User: The target is a DUF2922 domain-containing protein from Clostridium.

Target sequence: MIERTARMAFKDVAGKKTNLTIKDVKQDVLDADISALMNSVITNKLLQTESGDLIEMLEAHVITKETKKVDL

Starting antibody Fv, numbered sequentially along each chain: VH: EVQLVQSGAEVKKPGASVKVSCKASGYDILFHDHHWVRQAPGQGLEWIGYIFPIFGVTTYRRKFQGRVTMTADTSTSTVYMELSSLRSEDTAVYYCARLPGILLLTLNRAYWGQGTLVTVSS VL: DVQVTQSPSSLSASVGDRVTITCRSSQSVKEFNGNYLLSWYLHKPGKAPQLLIYEASKRASGVPDRFSGSGSGTDFTLTISSLQPEDFATYYCQQDRQGPITFGQGTKVEIK

Computed backbone of the complex, before any changes:
């Protein structure tokens, strides 16, 4: 079973790291789609933490997990 | 202020198609996943699928694959769900929604349209 | 597919009672960061569903403190600590750990 997750990391005004996670990301997702979403989150202030706004994109990953059942 | 306003009730015959609209305000639909959920009379909630416009990606529950199409028009801030080959068991209230869990941007809230009754009868 | 099953299907309670509803998933709903992707909704006839709890235990914005969620892995509970007249509704759990998104069958809470 293959699971794909996009994990996007931001820094808030207090310097704390916050993650935004999208599940069921298709294999053909583009880096540009991820960066456009992250830019919109900051520019349009779509998310806030307890500390306030998100101010910086830190990193993003597409995490692919493959689970194979081993017959014993 | 986020609002989702759906098109009005529809009555259809078996074999026809229906296209339900969901007009969004207060945000840019490009950057959010949008879900469709229905409730048949006397039944629970049933997820149909979602569209994420910036990715150009749709995902449908298997039972609807081949009968449902979801589209988005960012210029009118509207998402659509079209269900074809209608049957009597498709009679339901159809909701558009932004749900928590797929995109954490709606973590502490969910947004639902008012619902659209689709009646399929001979 | 991940199925979620609620218990009980219905219950009757008085104002002020403590009410618990359980939700069990057929597979773990824990994601890579350790969050449980399970939500609870309140649904009244003629109204859209209302989010109560997300990520198993986090109260949604504007939801009264009497609503709480708990659980881990596959077993989850919604608790209403002191039932109010406006809490008469059907409650649904929802998982979104793995597509397709699935809802429980619902629990109808009737005020005695």
């Amino acid at each position: 079973m293959i699971e794909r997750t996009a994990r996007m990391a931001f820094k808030d005004v207090a310097g704390k790291k916050t993650n935004l996670t999208i599940k069921d990301v298709k294999q053909d997702v583009l880096d540009a789609d991820i960066s456009a979403l992250m830019n919109s989150v900051i520019t349009n202030k779509l998310l806030q933490t307890e500390s306030g706004d998100l101010i910086e994109m830190l990193e993003a990953h597409v995490i692919t997990k493959e689970t194979k059942k081993v017959d014993l | 202020e986020v609002q989702l306003v759906q098109s009005g009730a529809e009555v259809k015959k078996p074999g026809a198609s229906v296209k339900v609209s969901c007009k969004a305000s207060g945000y840019d639909i490009l950057f959010h996943d949008h879900h469709w959920v229905r409730q048949a009379p006397g039944q629970g909630l049933e997820w149909i699928g979602y569209i994420f416009p910036i990715f150009g990606v749709t995902t449908y529950r298997r039972k609807f694959q081949g009968r449902v199409t979801m589209t988005a028009d960012t210029s009118t801030s509207t998402v659509y769900m079209e269900l074809s080959s209608l049957r009597s068991e498709d009679t339901a209230v159809y909701y558009c929604a932004r749900l928590p869990g797929i995109l954490l941007l709606t973590l502490n809230r969910a947004y639902w349209g008012q619902g659209t009754l689709v009646t399929v009868s001979s | 597919d991940v199925q979620v099953t609620q218990s009980p299907s219905s219950l009757s309670a008085s104002v002020g009672d403590r009410v618990t509803i359980t939700c069990r998933s057929s597979q773990s709903v824990k994601e890579f960061n350790g969050n449980y992707l399970l939500s609870w909704y309140l649904h009244k006839p003629g109204k859209a569903p209302q989010l109560l709890i997300y990520e198993a235990s986090k109260r949604a914005s504007g939801v009264p403190d009497r609503f709480s969620g708990s659980g881990s892995g596959t077993d989850f509970t919604l608790t209403i600590s002191s039932l109010q007249p406006e809490d008469f509704a059907t409650y649904y759990c929802q998982q979104d750990r793995q597509g397709p998104i699935t809802f429980g069958q619902g629990t109808k809470v009737e005020i005695k």

Advisor: Every structure and effect on binding described here comes from computation, not experiment.

User: Should heavy F31D be considered a gain-of-binding variant?

Advisor: No, it is predicted to lose binding. It replaces an aromatic ring in CDR-H1 with a small acid, but neither design docks reliably, so contacts cannot explain the loss.

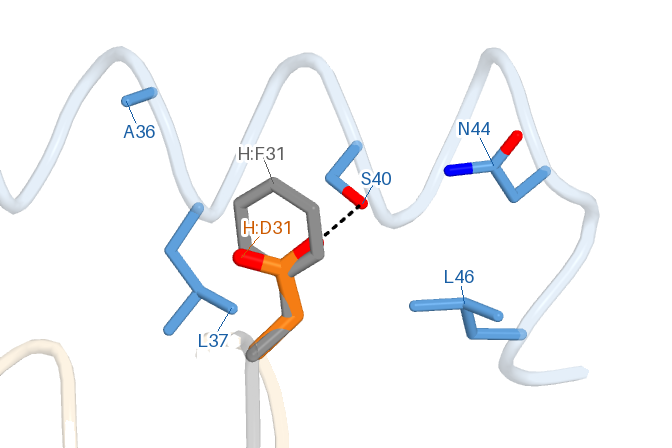
Heavy F31D, with the old side chain gray, the new one orange, and target residues including Ala36, Leu37 and Ser40 blue. Throughout, dashed lines are the polar contacts of just the one model drawn; the text follows the consensus of the predictions, so the two can differ.

User: Does heavy I54K + heavy L104Y + light D96W compromise recognition of the target?

Advisor: Yes, predicted recognition suffers. Three loops change together and the binding position stays uncertain, so the cause is unclear.

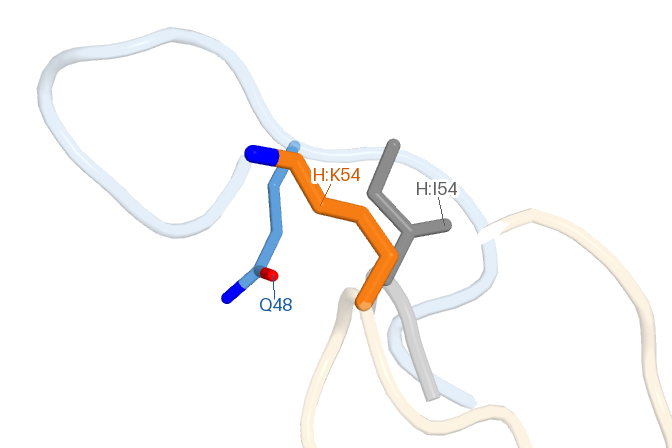
Heavy I54K with target Gln48, the old binder laid onto the new pose.

User: What would you expect heavy V57I to do to binding strength?

Advisor: Probably strengthen it, making this the running best. The previously unsettled Fv now has a defined position, with heavy Ile57 in CDR-H2 against target Asp24 and Val25. The extra carbon may fill space that valine leaves open.

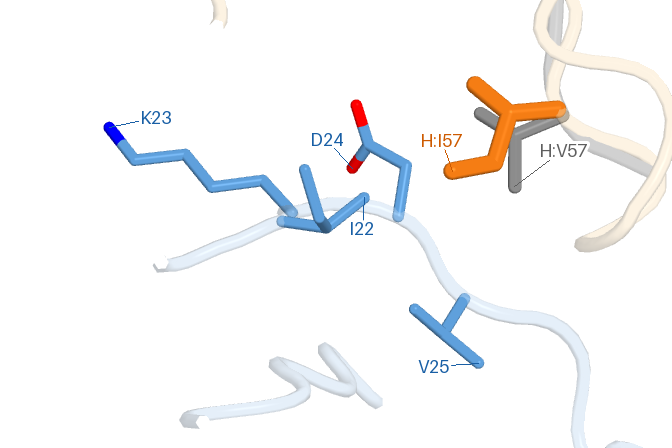
Heavy V57I with target Asp24 and Val25, the old binder laid onto the new pose.

User: Is heavy I57E a gain-of-binding variant?

Advisor: No, predicted binding drops sharply, and the Fv no longer docks reliably. Glutamate would trade nonpolar packing for a negative charge beside target Asp24, which may repel it.

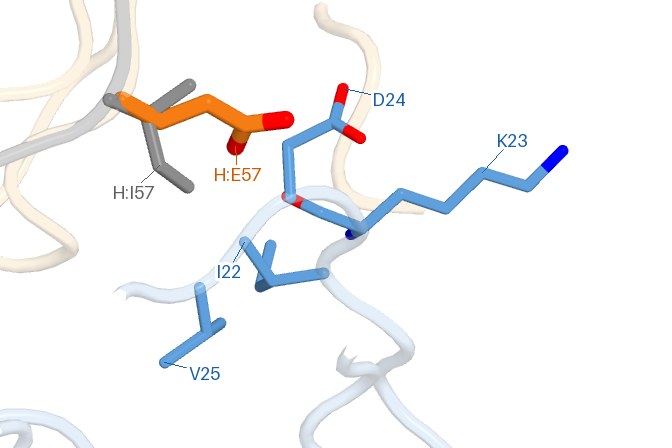
Heavy I57E with target Asp24 and Val25, the variant laid onto the earlier pose.

User: Does heavy F31V compromise recognition?

Advisor: Yes, severely, according to the prediction. Heavy Phe31 rests on target Ala36, Leu37 and Ser40, while the variant cannot be placed with confidence. Valine is probably too small to cover that helical surface.

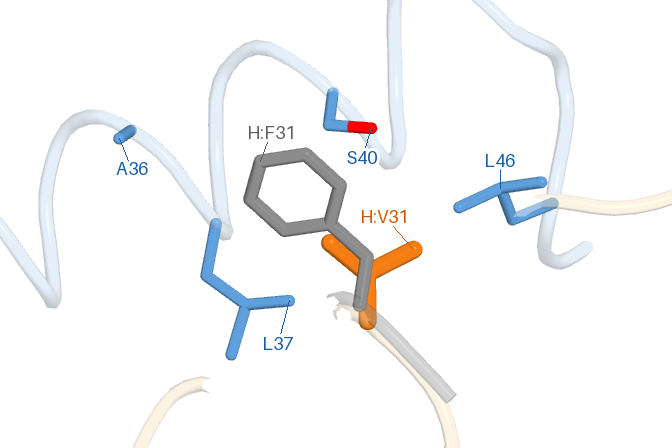
Heavy F31V with target Ala36, Leu37, Ser40 and Leu46.

User: What would you expect from heavy G56L + L105D + T106Y?

Advisor: Probably much weaker binding. Heavy Gly56 makes a backbone hydrogen bond to target Lys26, heavy Leu105 lies against target Leu47, and heavy Thr106 grazes target Leu46. The variant has no settled position. Aspartate may suit the nonpolar contact poorly, though the trial cannot separate the edits.

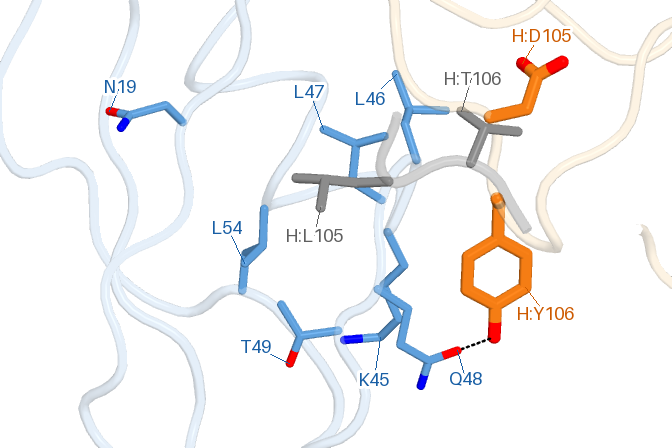
Heavy T106Y and L105D with target Leu46, Leu47 and Gln48.

User: Should heavy F52V + I54F count as a gain?

Advisor: No, it brings a large predicted loss and uncertain docking. Heavy Phe52 contacts target Ile22 and Leu37, and heavy Ile54 contacts target Asp33 and Leu37. Both replacements are still hydrophobic, suggesting that shape matters here too.

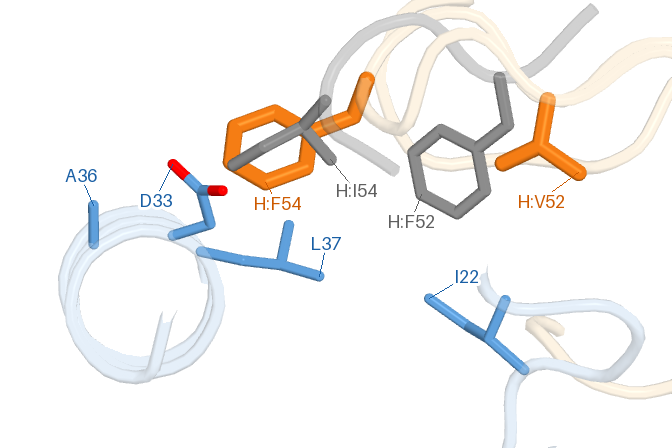
Heavy I54F and F52V with target Ile22, Asp33 and Leu37.

User: Does heavy F31T + H32F compromise recognition?

Advisor: Yes, modelled recognition worsens, with no dependable pose. Threonine removes the ring that covers the target helix, while phenylalanine replaces heavy His32, which leans on target Leu46. Either could be responsible.

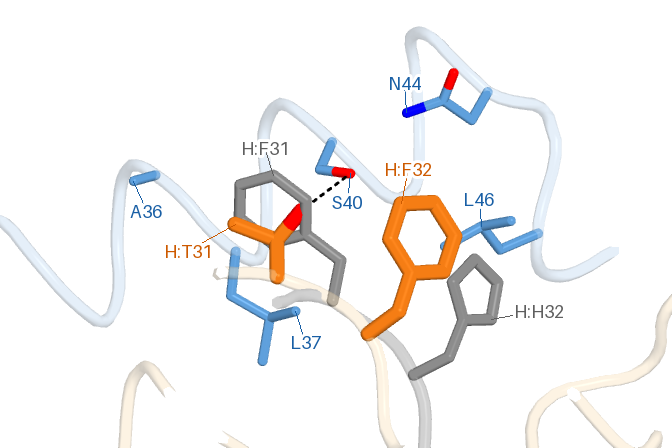
Heavy F31T and H32F with target Leu37, Ser40 and Leu46.

User: How would you expect heavy F55T + L107Y to affect binding?

Advisor: It probably weakens it greatly, and the docking becomes unclear. Heavy Phe55 nestles among target Ile22, Val29, Asp33, Ile34 and Leu37, whereas heavy Leu107 only brushes target Gln48. Losing the ring is the likelier cause, although it is not tested alone.

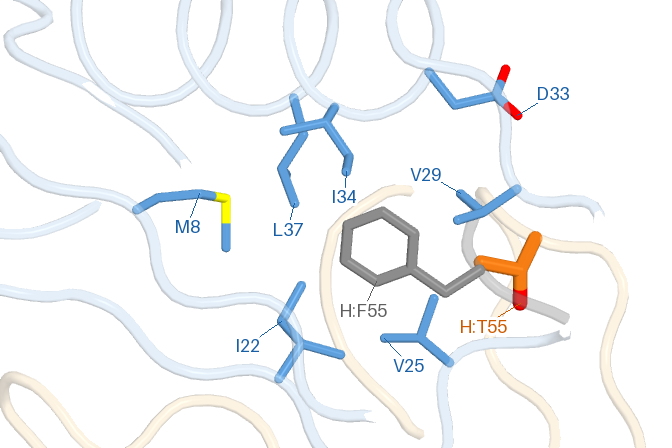
Heavy F55T with target Ile22, Val29, Asp33, Ile34 and Leu37.

User: Is heavy L104Y + L105I a gain-of-binding variant?

Advisor: No, computed binding falls. In CDR-H3, heavy Leu104 has no consistent partner, and heavy Leu105 meets target Leu47. Added bulk or altered branching might disturb the loop, but there are no trustworthy new contacts to show it.

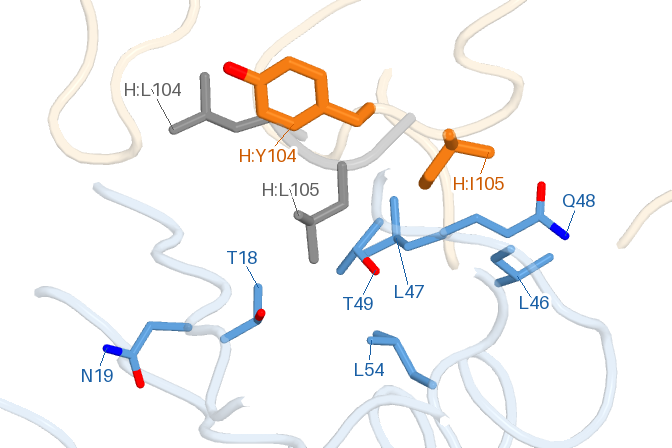
Heavy L105I and L104Y with target Asn19, Leu47 and Gln48, the variant laid onto the earlier pose.

User: Does heavy F31I compromise recognition?

Advisor: Yes, the predicted loss is large, and the pose is unresolved. As with valine, being hydrophobic seems insufficient to replace the broad ring over target Ala36, Leu37 and Ser40.

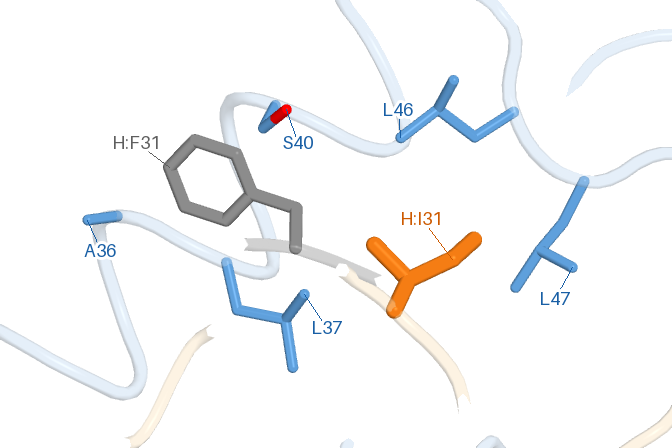
Heavy F31I with target Ala36, Leu37 and Ser40.

User: What would you expect heavy G56E to do to binding?

Advisor: Probably strengthen it, so it joins heavy V57I in the running best. Heavy Glu56 keeps the backbone hydrogen bond to target Lys26 and adds a salt bridge with it, the likely source of the gain. Nearby, heavy Tyr50 gains a hydrogen bond to target Asp24, while heavy Phe52 loses contact with target Leu37.

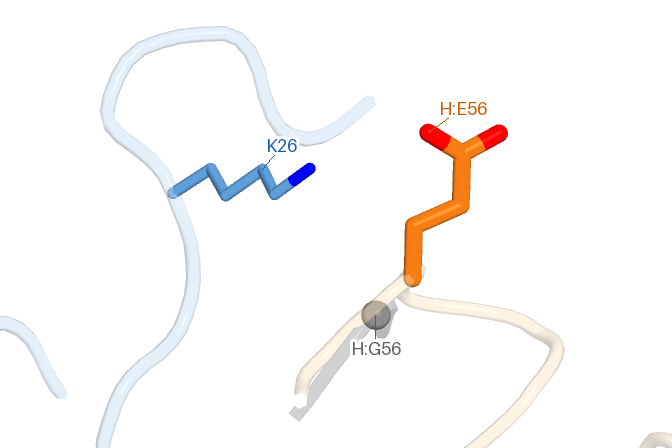
Heavy G56E with target Lys26.

User: Should heavy Y50L + T59S + I102L be considered a gain?

Advisor: No, modelled binding falls steeply, leaving no clear pose. Heavy Tyr50 and Thr59 hydrogen-bond to target Asp24, and heavy Ile102 rests against target Lys23. Losing the tyrosine hydroxyl may matter, but so may the subtler edits.

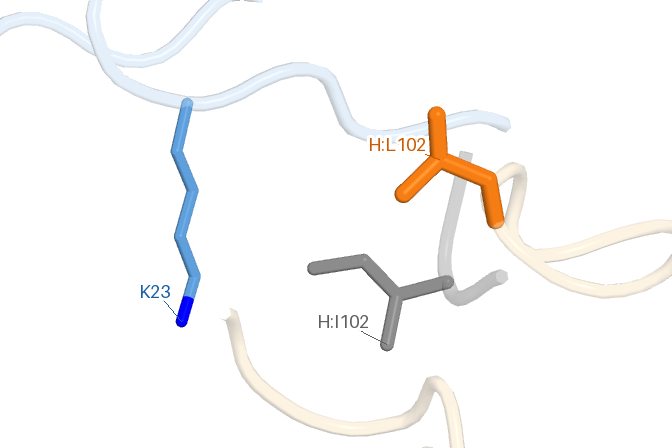
Heavy I102L with target Lys23.

User: Does heavy L104F + light N33Q + light G99K compromise recognition?

Advisor: Yes, predicted recognition is far poorer. Heavy Leu104 only skims target Leu20 and Leu47, light Asn33 grazes target Asn19, and light Gly99 has no regular partner. These sparse contacts do not explain the loss, and the variant docks too uncertainly to help.

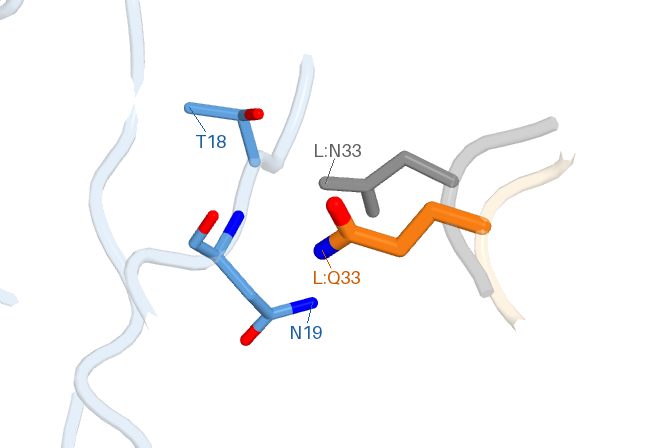
Light N33Q with target Thr18 and Asn19, the variant laid onto the earlier pose.

User: What would you expect from heavy L107K + light R97D?

Advisor: Probably stronger binding, and both edits enter the running best. Light Arg97 holds a positive charge near target Lys23; aspartate removes that likely repulsion and keeps the backbone hydrogen bond. Heavy Lys107 brushes target Gln48, where leucine by now makes no lasting contact. Heavy Phe52 regains target Leu37, and heavy Tyr50 loses its bond to target Asp24. Charge relief is a plausible reason, but neither edit is isolated.

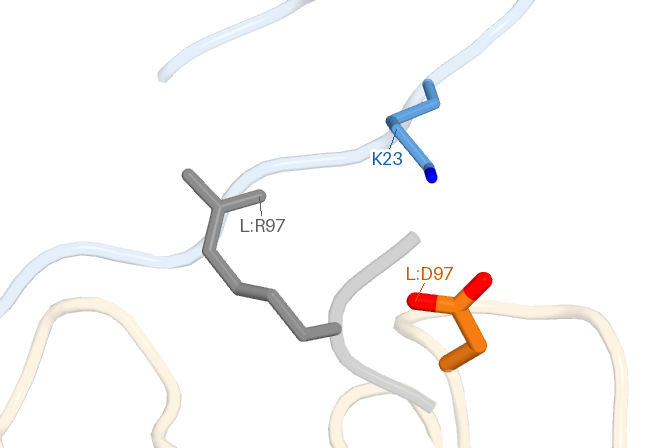
Light R97D with target Lys23.

User: On this background, is heavy F31I a gain-of-binding variant?

Advisor: No, it again causes a large predicted loss. Heavy Ile31 reaches target Ser40 but misses Ala36 and Leu37, supporting the idea that the ring's coverage matters. New contacts elsewhere do not compensate, including a salt bridge from light Asp97 to target Lys23.

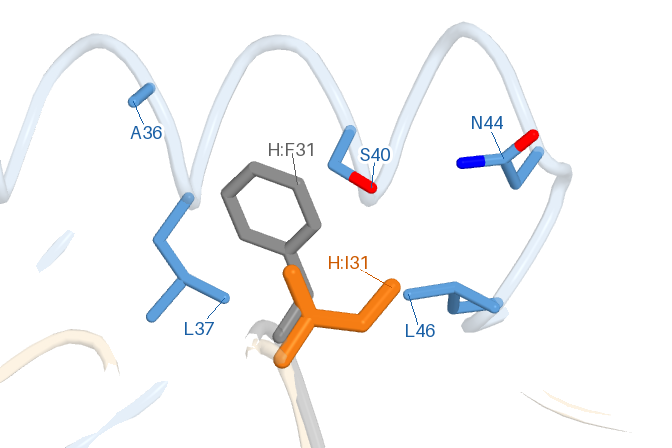
Heavy F31I with target Ala36, Leu37, Ser40 and Asn44.

User: Does light F32M compromise recognition?

Advisor: No, predicted recognition is about the same, and the running best stands. Light Phe32 in CDR-L1 lies on target Asn19 and Thr21, whereas methionine meets target Arg7. Light Asp97 also loses its backbone hydrogen bond to target Lys23. The changes may roughly cancel.

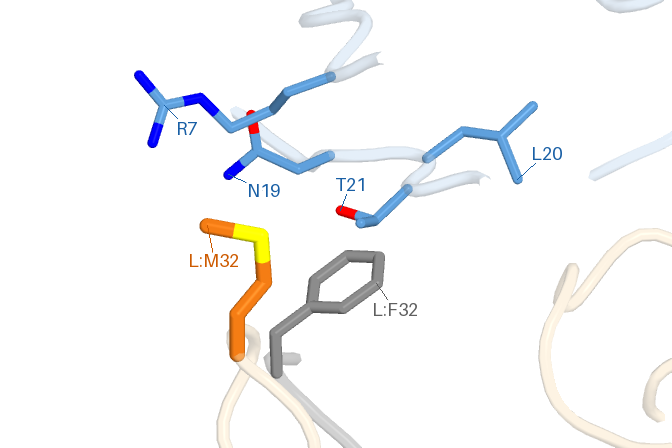
Light F32M with target Arg7, Asn19 and Thr21.

User: What would you expect heavy L105F + heavy T106G + light F32W to do to binding?

Advisor: Probably strengthen it, so all three carry forward. Light Trp32 hydrogen-bonds to the target Asn19 backbone and lies against target Leu47 and Gln48; its larger ring has an NH that phenylalanine lacks. Heavy Phe105 touches target Leu47 more lightly than leucine does, and both it and heavy Gly106 graze target Gln48.

Elsewhere, heavy Leu103 gains contact with target Leu20, light Asn33 loses its hydrogen bond to the target Asn19 backbone, and light Lys30 and Glu55 approach like charges on target Lys23 and Glu50. Tryptophan may contribute, but the gain belongs to the combination.

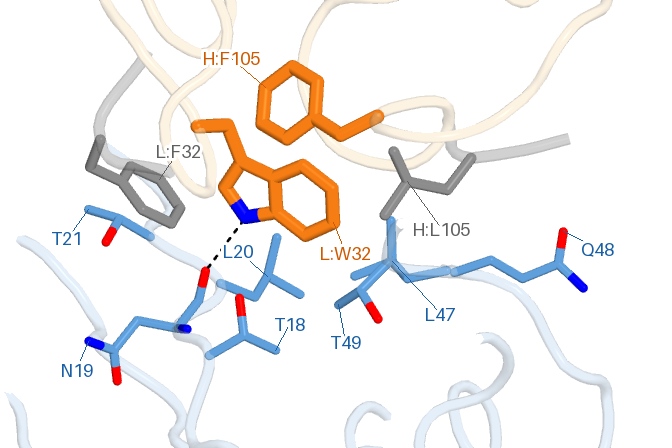
Light F32W and heavy L105F with target Asn19, Leu47 and Gln48.

User: Which design ranks best overall?

Advisor: The one carrying heavy G56E + V57I + L105F + T106G + L107K and light F32W + R97D. It is predicted to bind far better than the start, with a confidently modelled interface.

Its sequence: VH: EVQLVQSGAEVKKPGASVKVSCKASGYDILFHDHHWVRQAPGQGLEWIGYIFPIFEITTYRRKFQGRVTMTADTSTSTVYMELSSLRSEDTAVYYCARLPGILLFGKNRAYWGQGTLVTVSS VL: DVQVTQSPSSLSASVGDRVTITCRSSQSVKEWNGNYLLSWYLHKPGKAPQLLIYEASKRASGVPDRFSGSGSGTDFTLTISSLQPEDFATYYCQQDDQGPITFGQGTKVEIK

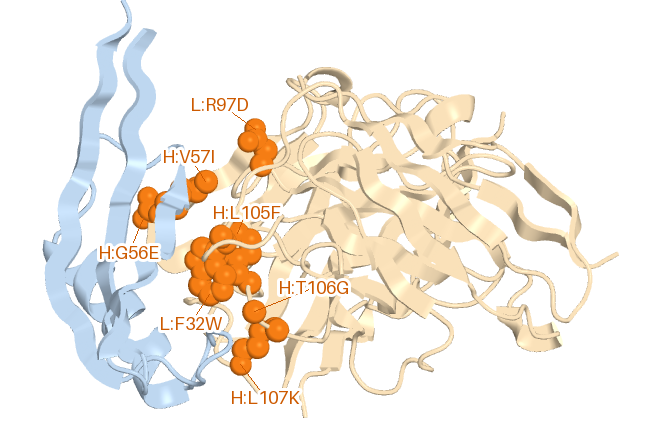
The whole final complex, with the target pale blue, the binder pale orange and side chains that differ from the start as orange spheres.

User: What does this target want from a binder?

Advisor: The predictions favor well-fitted nonpolar side chains around target Ile22 and Leu37. Single edits support heavy Phe31 over the helix and heavy Ile57 against target Asp24 and Val25. Contacts and combined edits suggest keeping heavy Phe52, Ile54 and Phe55, with heavy Leu103 and light Trp32 covering target Leu47.

They also favor complementary charges: heavy Glu56 for target Lys26 and, less certainly, light Asp97 for target Lys23. Light Lys58 pairs with target Glu50, though no trial tests it.

They argue against smaller, nonaromatic residues at heavy 31 and glutamate at heavy 57. More tentatively, avoid shrinking the CDR-H2 rings or placing positive charge at light 97.